# Mutating a helical minibinder against the phosphocarrier protein HPr

The starting design is an 88-residue minibinder that lays two helices against the phosphocarrier protein HPr from Planctomycetota.

Target sequence: MSAAIQHCVVVVKNPEGLHMRPADKLVRTAASFQCQIELERAGQVADCRSILSLLTLAATQGSELILRAQGPDADQAVQAISHLFESQFDEPSAAPG

Starting binder: SHRRKRLARKALRQWYRHNRANKKTARRLKRLLKQYRAARRKLAARGSKKRRRRVKALVRKIHATFRVIWKQWAKIDALAAKVRRLNA

Modelled complex:
């Protein structure tokens, strides 16, 4: 069984940054995987299973983060989480009316 | 229908009210996070019982604030869905 380490660079595209809504969605997505998943910003490492850890990164729009996953489903985790960053965590951009 | 448009406008006003309250709560969370990061730095530089207690107290306040925000989101999201349904 391979415990491969997978990594890529992700960019925070959300205008308000990696604030509580996207962080909450990230934690929920990470919870569906078995691997260890981390984000690093400027040497500061956050566990993607901890919303407080993620919010402590204080990642703003344009921040480049290193996404790392290690474990049996690391490939799937990196792919799923990269998609969240690309889709701006599916945040609604306007009032409903 | 005339009635549906009136109900939609009422729901939209409620959505704005709760959204404004949520923004206020989000600002409180931002302040707590700044205090938390500062308290963590002090604890890392020099450990003490007082510094550990301060960090723990901030974590409790932050988690309490999370719970408020989640409730606000539930209300905001339900109102947004109601406005869309009434305007369909």
């Amino acid at each position: 069984m391979s415990a491969a380490i997978q990594h890529c660079v992700v960019v925070v595209k959300n205008p308000e940054g990696l604030h509580m809504r996207p962080a909450d969605k990230l934690v929920r997505t990470a919870a569906s995987f078995q691997c260890q998943i981390e984000l690093e910003r400027a040497g500061q490492v956050a566990d993607c299973r901890s919303i407080l850890s993620l919010l402590t990164l204080a990642a703003t729009q344009g921040s480049e983060l290193i996404l790392r996953a290690q474990g049996p489903d690391a490939d799937q985790a990196v792919q799923a989480i990269s998609h969240l960053f690309e889709s701006q965590f599916d945040e609604p951009s306007a009032a409903p009316g | 229908s005339h009635r549906r448009k009136r109900l939609a406008r009422k729901a939209l006003r409620q959505w704005y009210r709760h959204n404004r309250a949520n923004k206020k709560t989000a600002r409180r969370l931002k302040r707590l996070l700044k205090q938390y990061r500062a308290a963590r730095r002090k604890l890392a530089a020099r450990g003490s019982k007082k510094r550990r207690r301060r960090v723990k107290a901030l974590v409790r306040k932050i988690h309490a604030t999370f719970r408020v925000i989640w409730k606000q989101w539930a209300k905001i999201d339900a109102l947004a869905a109601k406005v869309r349904r009434l305007n369909a």

Binder residues Leu29, Leu33, Tyr36, Arg37, Ile62, Phe66 and Ile69 cover a largely hydrophobic helical surface formed by target Met20, Ile51, Leu52, Leu55 and Thr56. Beside it, binder Trp70, Trp73 and Asp77 meet the charged target pair Arg21 and Asp24. Binder Leu12, Trp15, Ala80, Val83 and Arg84 gather around target Pro96 in the C-terminal tail.

All structures here are predicted, and every change in binding is computed from them rather than measured. Each variant is made from the best design so far, called the reference. Residues belong to the binder unless labelled as the target's.

## His63Tyr

His63, on the second helix, has no lasting contact with the target. With His63Tyr, predicted binding improves, and this variant becomes the reference. The tyrosine rests against target Leu52, probably because its longer side chain reaches hydrophobic surface that histidine leaves uncovered.

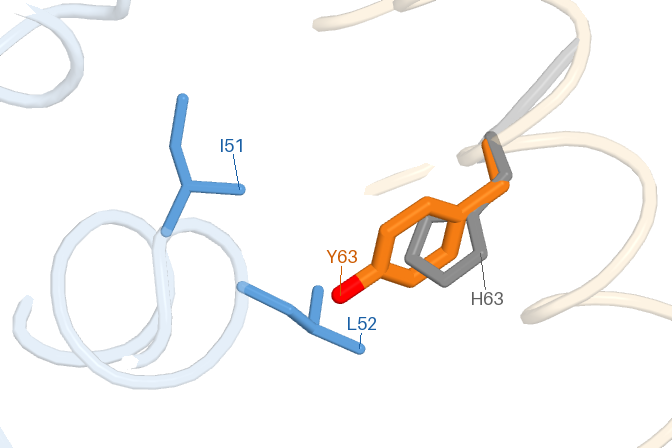
His63Tyr beside target Ile51 and Leu52, with the old side chain gray, the new one orange and target residues blue. In every panel, a dashed line is a polar contact in that particular model; the discussion ignores those that don't recur across predictions.

## Tyr36Val, Arg37Thr and Trp73Lys

On the first helix, Tyr36 touches target Leu52 and Arg37 touches target Thr56; on the second, Trp73 spans target Met20, Arg21 and Asp24. The variant with valine, threonine and lysine in their places looks like a far worse binder in the model and is discarded.

It cannot be placed reliably on the target, so its contacts are unknown. Lost packing and a lysine near the positive target Arg21 are both plausible causes.

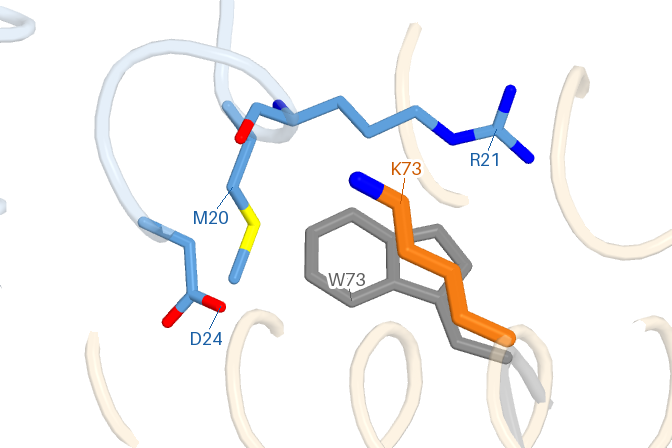
Trp73Lys, overlaid on the earlier design's pose, with target Met20, Arg21 and Asp24.

## Phe66His, Trp70Asn and Asn87Ser

Along the second helix, Phe66 sits against target Met20, Ile51 and Leu55, Trp70 touches target Met20 and hydrogen-bonds to target Asp24, and Asn87 grazes target Gly97. When the three mutations enter the reference, computed binding declines steeply, so none is kept.

No dependable bound arrangement emerges. Smaller polar groups at 66 and 70 probably cover the hydrophobic surface poorly, though their effects cannot be separated.

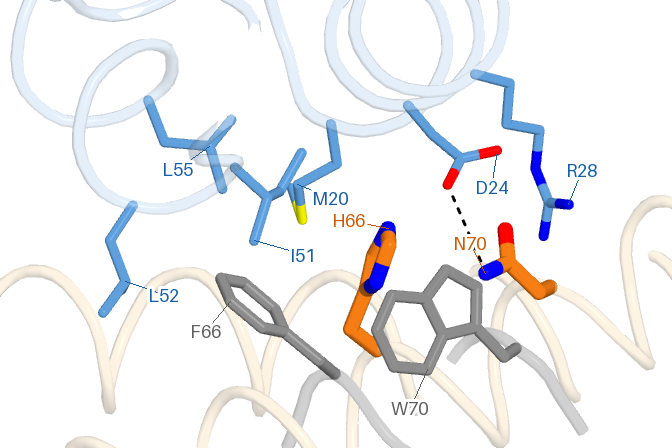
Phe66His and Trp70Asn with target Met20, Asp24, Ile51 and Leu55 among the residues drawn.

## Leu12Lys and Tyr16His

Early in the first helix, Leu12 lies against target Pro96 and Tyr16 brushes target Ala95. Together, Leu12Lys and Tyr16His appear to have little effect on predicted binding, and the reference stands.

Lys12 hydrogen-bonds to the backbone of target Pro96 and Gly97, while His16 keeps the faint contact with target Ala95. The new polar interactions may roughly repay the lost leucine packing.

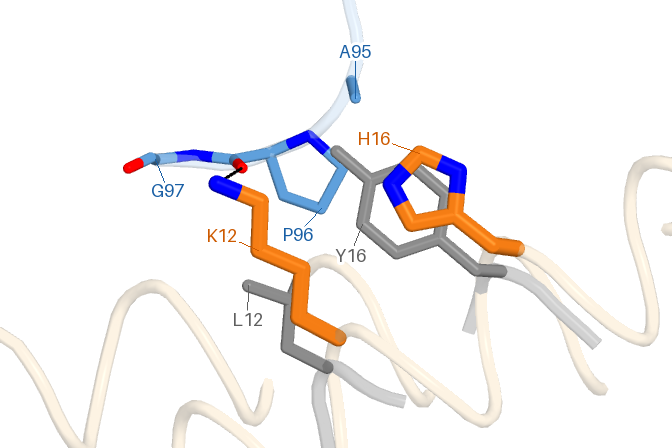
Leu12Lys and Tyr16His beside target Ala95, Pro96 and Gly97.

## Tyr16Glu, Arg37Pro and Phe66Val

These mutations alter Tyr16 at the edge of target Ala95, Arg37 on target Thr56, and Phe66 on target Met20, Ile51 and Leu55. The modelled result is that binding deteriorates greatly, and the variant is dropped.

Val66 retains only target Met20, Pro37 scarcely reaches target Thr56, and Glu16 has no stable partner, although Tyr63 gains target Ile51. Reduced packing may contribute, as may proline, which lacks the backbone hydrogen a helix needs.

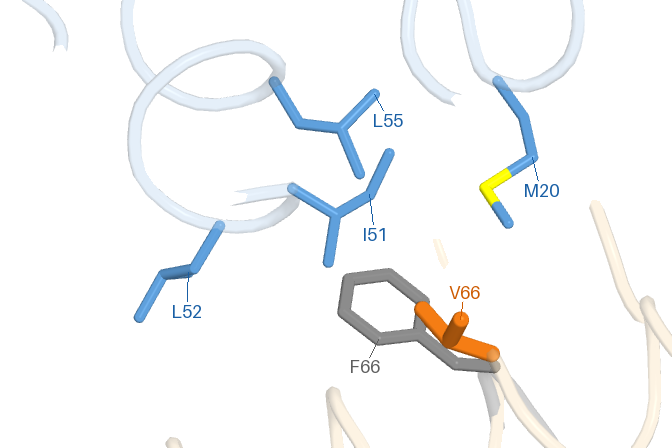
Phe66Val with target Met20, Ile51, Leu52 and Leu55.

## Tyr63Ile and Arg84Thr

In the reference, Tyr63 covers target Leu52, and Arg84, late in the second helix, only skims target Pro96. With Tyr63Ile and Arg84Thr, predicted binding suffers badly, and the reference is retained.

Neither new residue holds a contact, and Trp70 loses its hydrogen bond to target Asp24. Isoleucine, like histidine, seems too short at 63, although the mutation at 84 may share the blame.

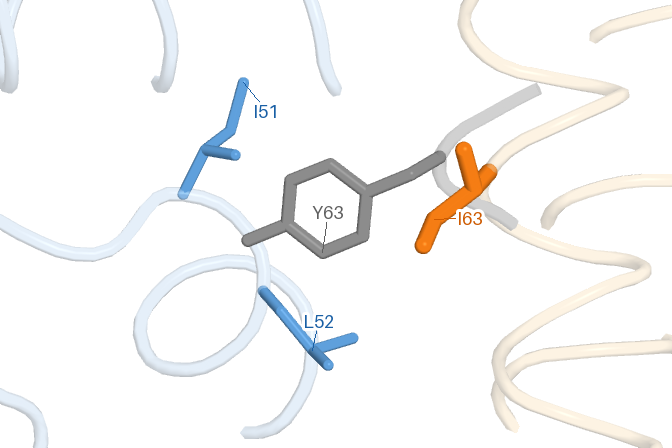
Tyr63Ile beside target Ile51 and Leu52.

## Tyr36Arg and Arg37Thr

Tyr36 and Arg37, which meet target Leu52 and Thr56 respectively, now change while Trp73 stays. The variant is predicted to be a much poorer binder and is set aside.

Again the model finds no convincing placement, so changing this pair is enough to unsettle the interface. A charged arginine is probably a poor substitute for an aromatic ring against leucine.

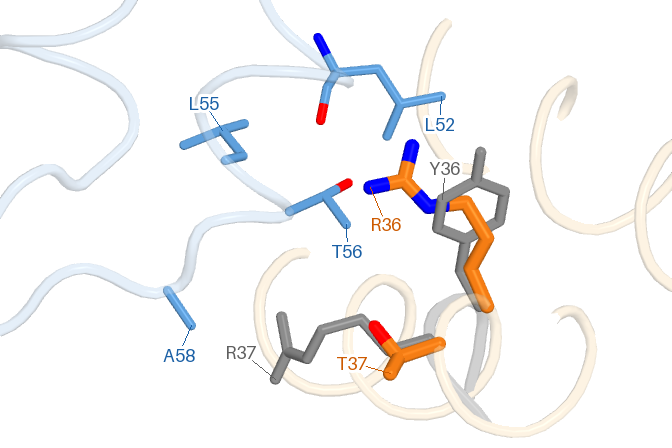
Tyr36Arg and Arg37Thr, overlaid on the earlier design's pose, with target Leu52, Leu55, Thr56 and Ala58.

## Tyr16Phe and Asn87Asp

Tyr16 and Asn87 make only glancing contact with target Ala95 and Gly97 respectively. With phenylalanine and aspartate there, computed binding improves over the reference, and both mutations are carried forward.

Phe16 settles onto target Ala95, while Asp87 remains marginal. A ring without its hydroxyl may suit the alanine methyl group better, but neither mutation is tested alone.

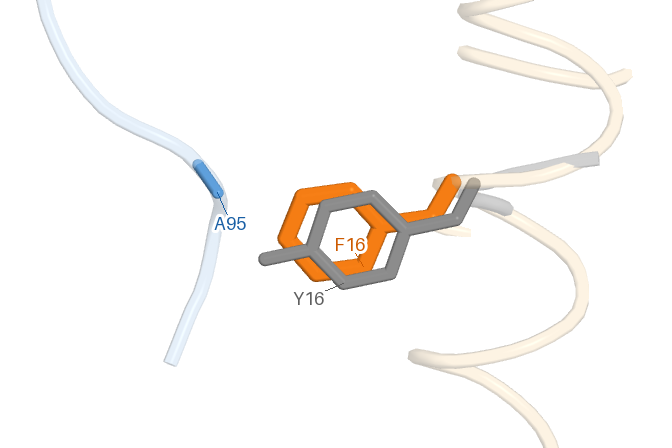
Tyr16Phe beside target Ala95.

## Phe16Leu, Leu29Val and Arg84Glu

Phe16 rests on target Ala95, Leu29 of the first helix contacts target Met20, and Arg84 skims target Pro96. When these mutations are introduced, expected binding falls sharply, and the reference stays.

Leu16 loses its hold on the target, Val29 still meets target Met20, and Glu84 grazes target Pro96 and Gly97. Tyr63 gains target Ile51. The smaller side chains at 16 and 29 may pack less snugly, though the charge reversal at 84 could also matter.

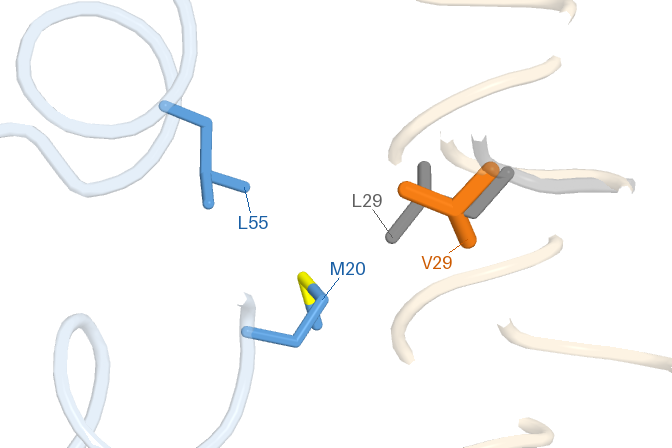
Leu29Val with target Met20 and Leu55.

## Phe66Ile, Trp73His and Arg84Asn

Phe66 contacts target Met20, Ile51 and Leu55, Trp73 spans target Met20, Arg21 and Asp24, and Arg84 lies at the fringe of target Pro96. The three mutations appear to improve modelled binding, and the variant becomes the reference.

Ile66 keeps target Met20 and Ile51, His73 keeps target Arg21, and Asn84 hydrogen-bonds to the backbone of target Gly97. Meanwhile Tyr36 gains target Thr56 and Tyr63 gains target Ile51. Smaller side chains may let the helices seat more closely, but the credit belongs to the set.

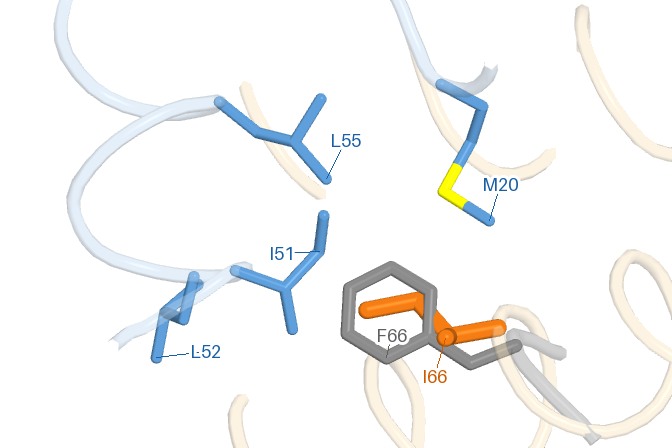
Phe66Ile with target Met20, Ile51, Leu52 and Leu55.

## Ala38Lys and Trp70Arg

Ala38, on the first helix, has no regular target partner, whereas Trp70 touches target Met20 and hydrogen-bonds to target Asp24. The prediction for Ala38Lys with Trp70Arg is that binding holds steady, and neither is adopted.

Lys38 stays out of the interface. Arg70 lies against target Asp24 and forms a salt bridge with it, perhaps offsetting the lost methionine contact.

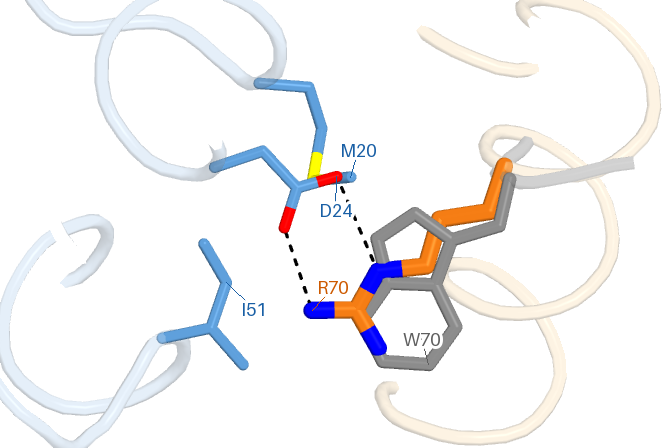
Trp70Arg with target Met20, Asp24 and Ile51.

## Leu12Phe

Leu12 sits against target Pro96. With phenylalanine in its place, predicted binding suffers heavily, so leucine stays. Phe12 touches the same proline, and the contacts do not explain the loss. Since flexible lysine is tolerated in an earlier variant, the rigid ring may be hard to accommodate.

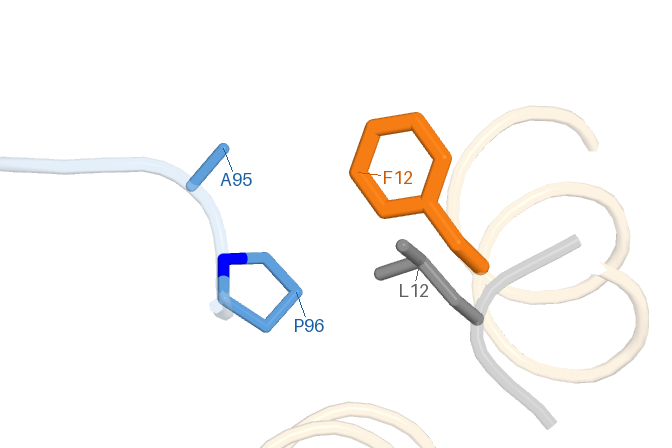
Leu12Phe beside target Ala95 and Pro96.

## Ile76Gln

Ile76, on the second helix, just reaches target Arg21. In the model, the Ile76Gln variant looks neither better nor worse than the reference, which is kept. Gln76 hydrogen-bonds to target Arg21, and Phe16 regains close contact with target Ala95. The new bond may do little more than replace bonds to water.

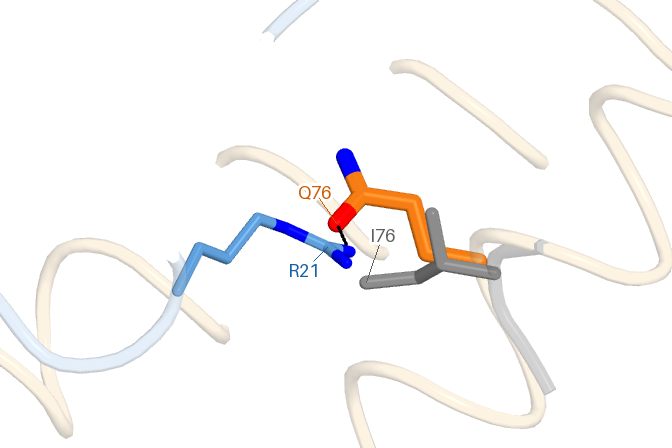
Ile76Gln beside target Arg21.

## Tyr36Asn

Tyr36 now covers both target Leu52 and Thr56. With asparagine there, computed binding deteriorates severely against the reference, and the mutation is rejected. The bound position becomes uncertain, as in both earlier variants that replace this tyrosine. This single mutation isolates the position and suggests that the large ring anchors the interface.

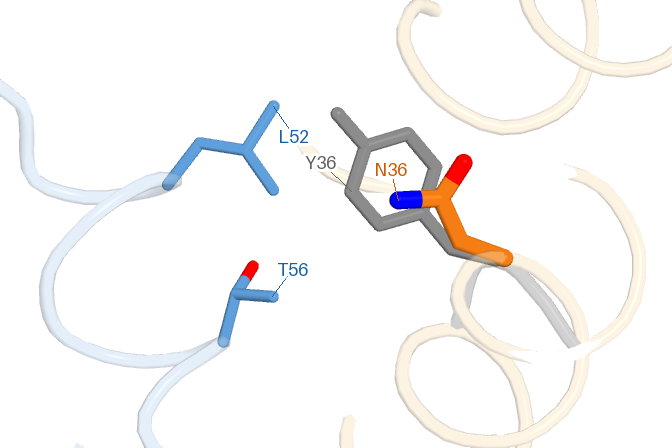
Tyr36Asn, overlaid on the earlier design's pose, with target Leu52 and Thr56.

## Trp70Phe

Trp70 leans on target Met20 and donates a hydrogen bond to target Asp24. When Trp70Phe is introduced, predicted binding holds steady, and the reference is unchanged. Phe70 touches both residues but cannot form that bond, which therefore seems dispensable.

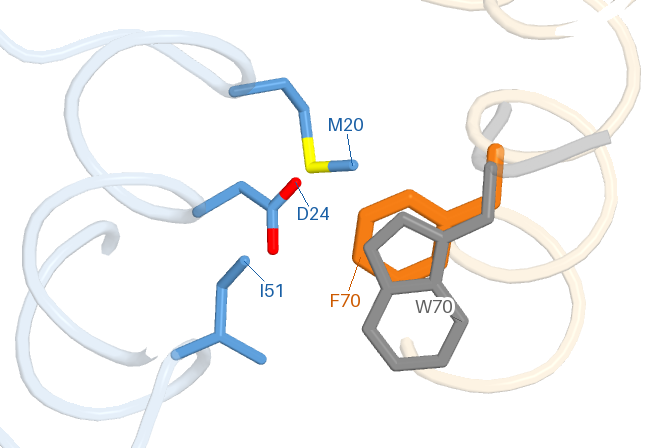
Trp70Phe with target Met20, Asp24 and Ile51.

## Trp70Arg and His73Asp

Trp70 meets target Met20 and Asp24, and His73 lies against target Arg21. Trp70Arg with His73Asp appears to leave modelled binding about the same, and the pair is not retained.

Arg70 touches target Met20 and forms a salt bridge with target Asp24, while Asp73 forms one with target Arg21. However, Arg70 also approaches the positive target Arg28. That repulsion, and the cost of stripping water from charges, may cancel any gain.

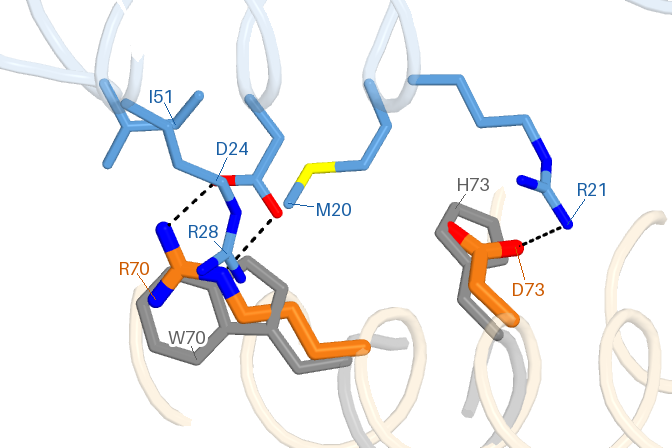
Trp70Arg and His73Asp with target Met20, Arg21, Asp24, Arg28 and Ile51.

## Leu33Pro and Ile66Val

Leu33, on the first helix, contacts target Leu55, and Ile66 contacts target Met20 and Ile51. The computed outcome of Leu33Pro with Ile66Val is that binding deteriorates greatly, and the variant is discarded.

No reliable complex is predicted. Proline probably distorts the helix, and valine may underfill its site. Valine at 66 is only ever tried alongside a proline, so its own cost is unknown.

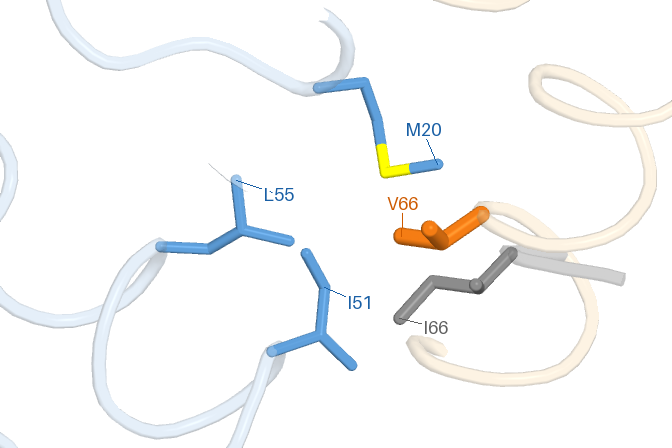
Ile66Val, overlaid on the earlier design's pose, with target Met20, Ile51 and Leu55.

## The final design

The best design is the reference established by Phe66Ile, Trp73His and Arg84Asn, which also carries His63Tyr, Tyr16Phe and Asn87Asp. It is predicted to bind far better than the starting design, and its interface is modelled with confidence.

Final binder: SHRRKRLARKALRQWFRHNRANKKTARRLKRLLKQYRAARRKLAARGSKKRRRRVKALVRKIYATIRVIWKQHAKIDALAAKVNRLDA

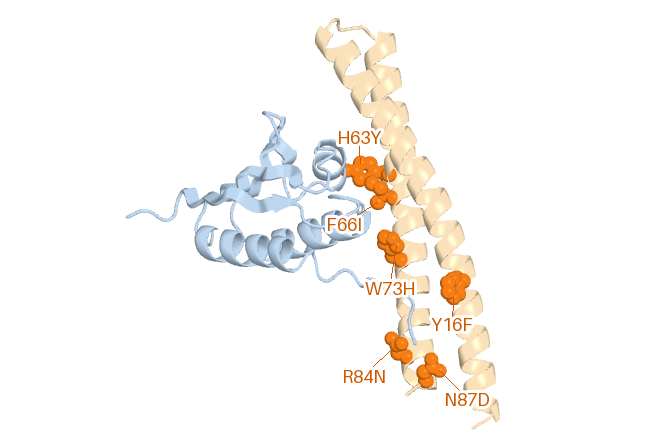
The final complex, with the target pale blue, the binder pale orange and side chains that differ from the start as orange spheres.

## What HPr asks of a binder

The predictions favor broad coverage of target Met20, Ile51, Leu52, Leu55 and Thr56. The clearest evidence supports tyrosines at binder positions 36 and 63, both reaching target Leu52. Leu29, Leu33, Val59, Ile62, Ile66 and Ile69 complete this hydrophobic face, and position 66 need not be aromatic.

Near target Arg21 and Asp24, the predictions are more permissive. Position 70 accepts tryptophan, phenylalanine or arginine, and 73 accepts histidine or, alongside Arg70, aspartate. Asp77 keeps its salt bridge to target Arg21, but extra polar bonds in this region bring no clear computed gain. At the target's tail, the favored design has Leu12, Trp15 and Phe16 nearby, with Asn84 bonding to the backbone.

The predictions argue against a small polar residue at 36 and phenylalanine at 12. Less directly, because the mutations come in groups, they also discourage valine or arginine at 36, shortening 63, making 66 and 70 both small and polar, and putting proline in the first helix.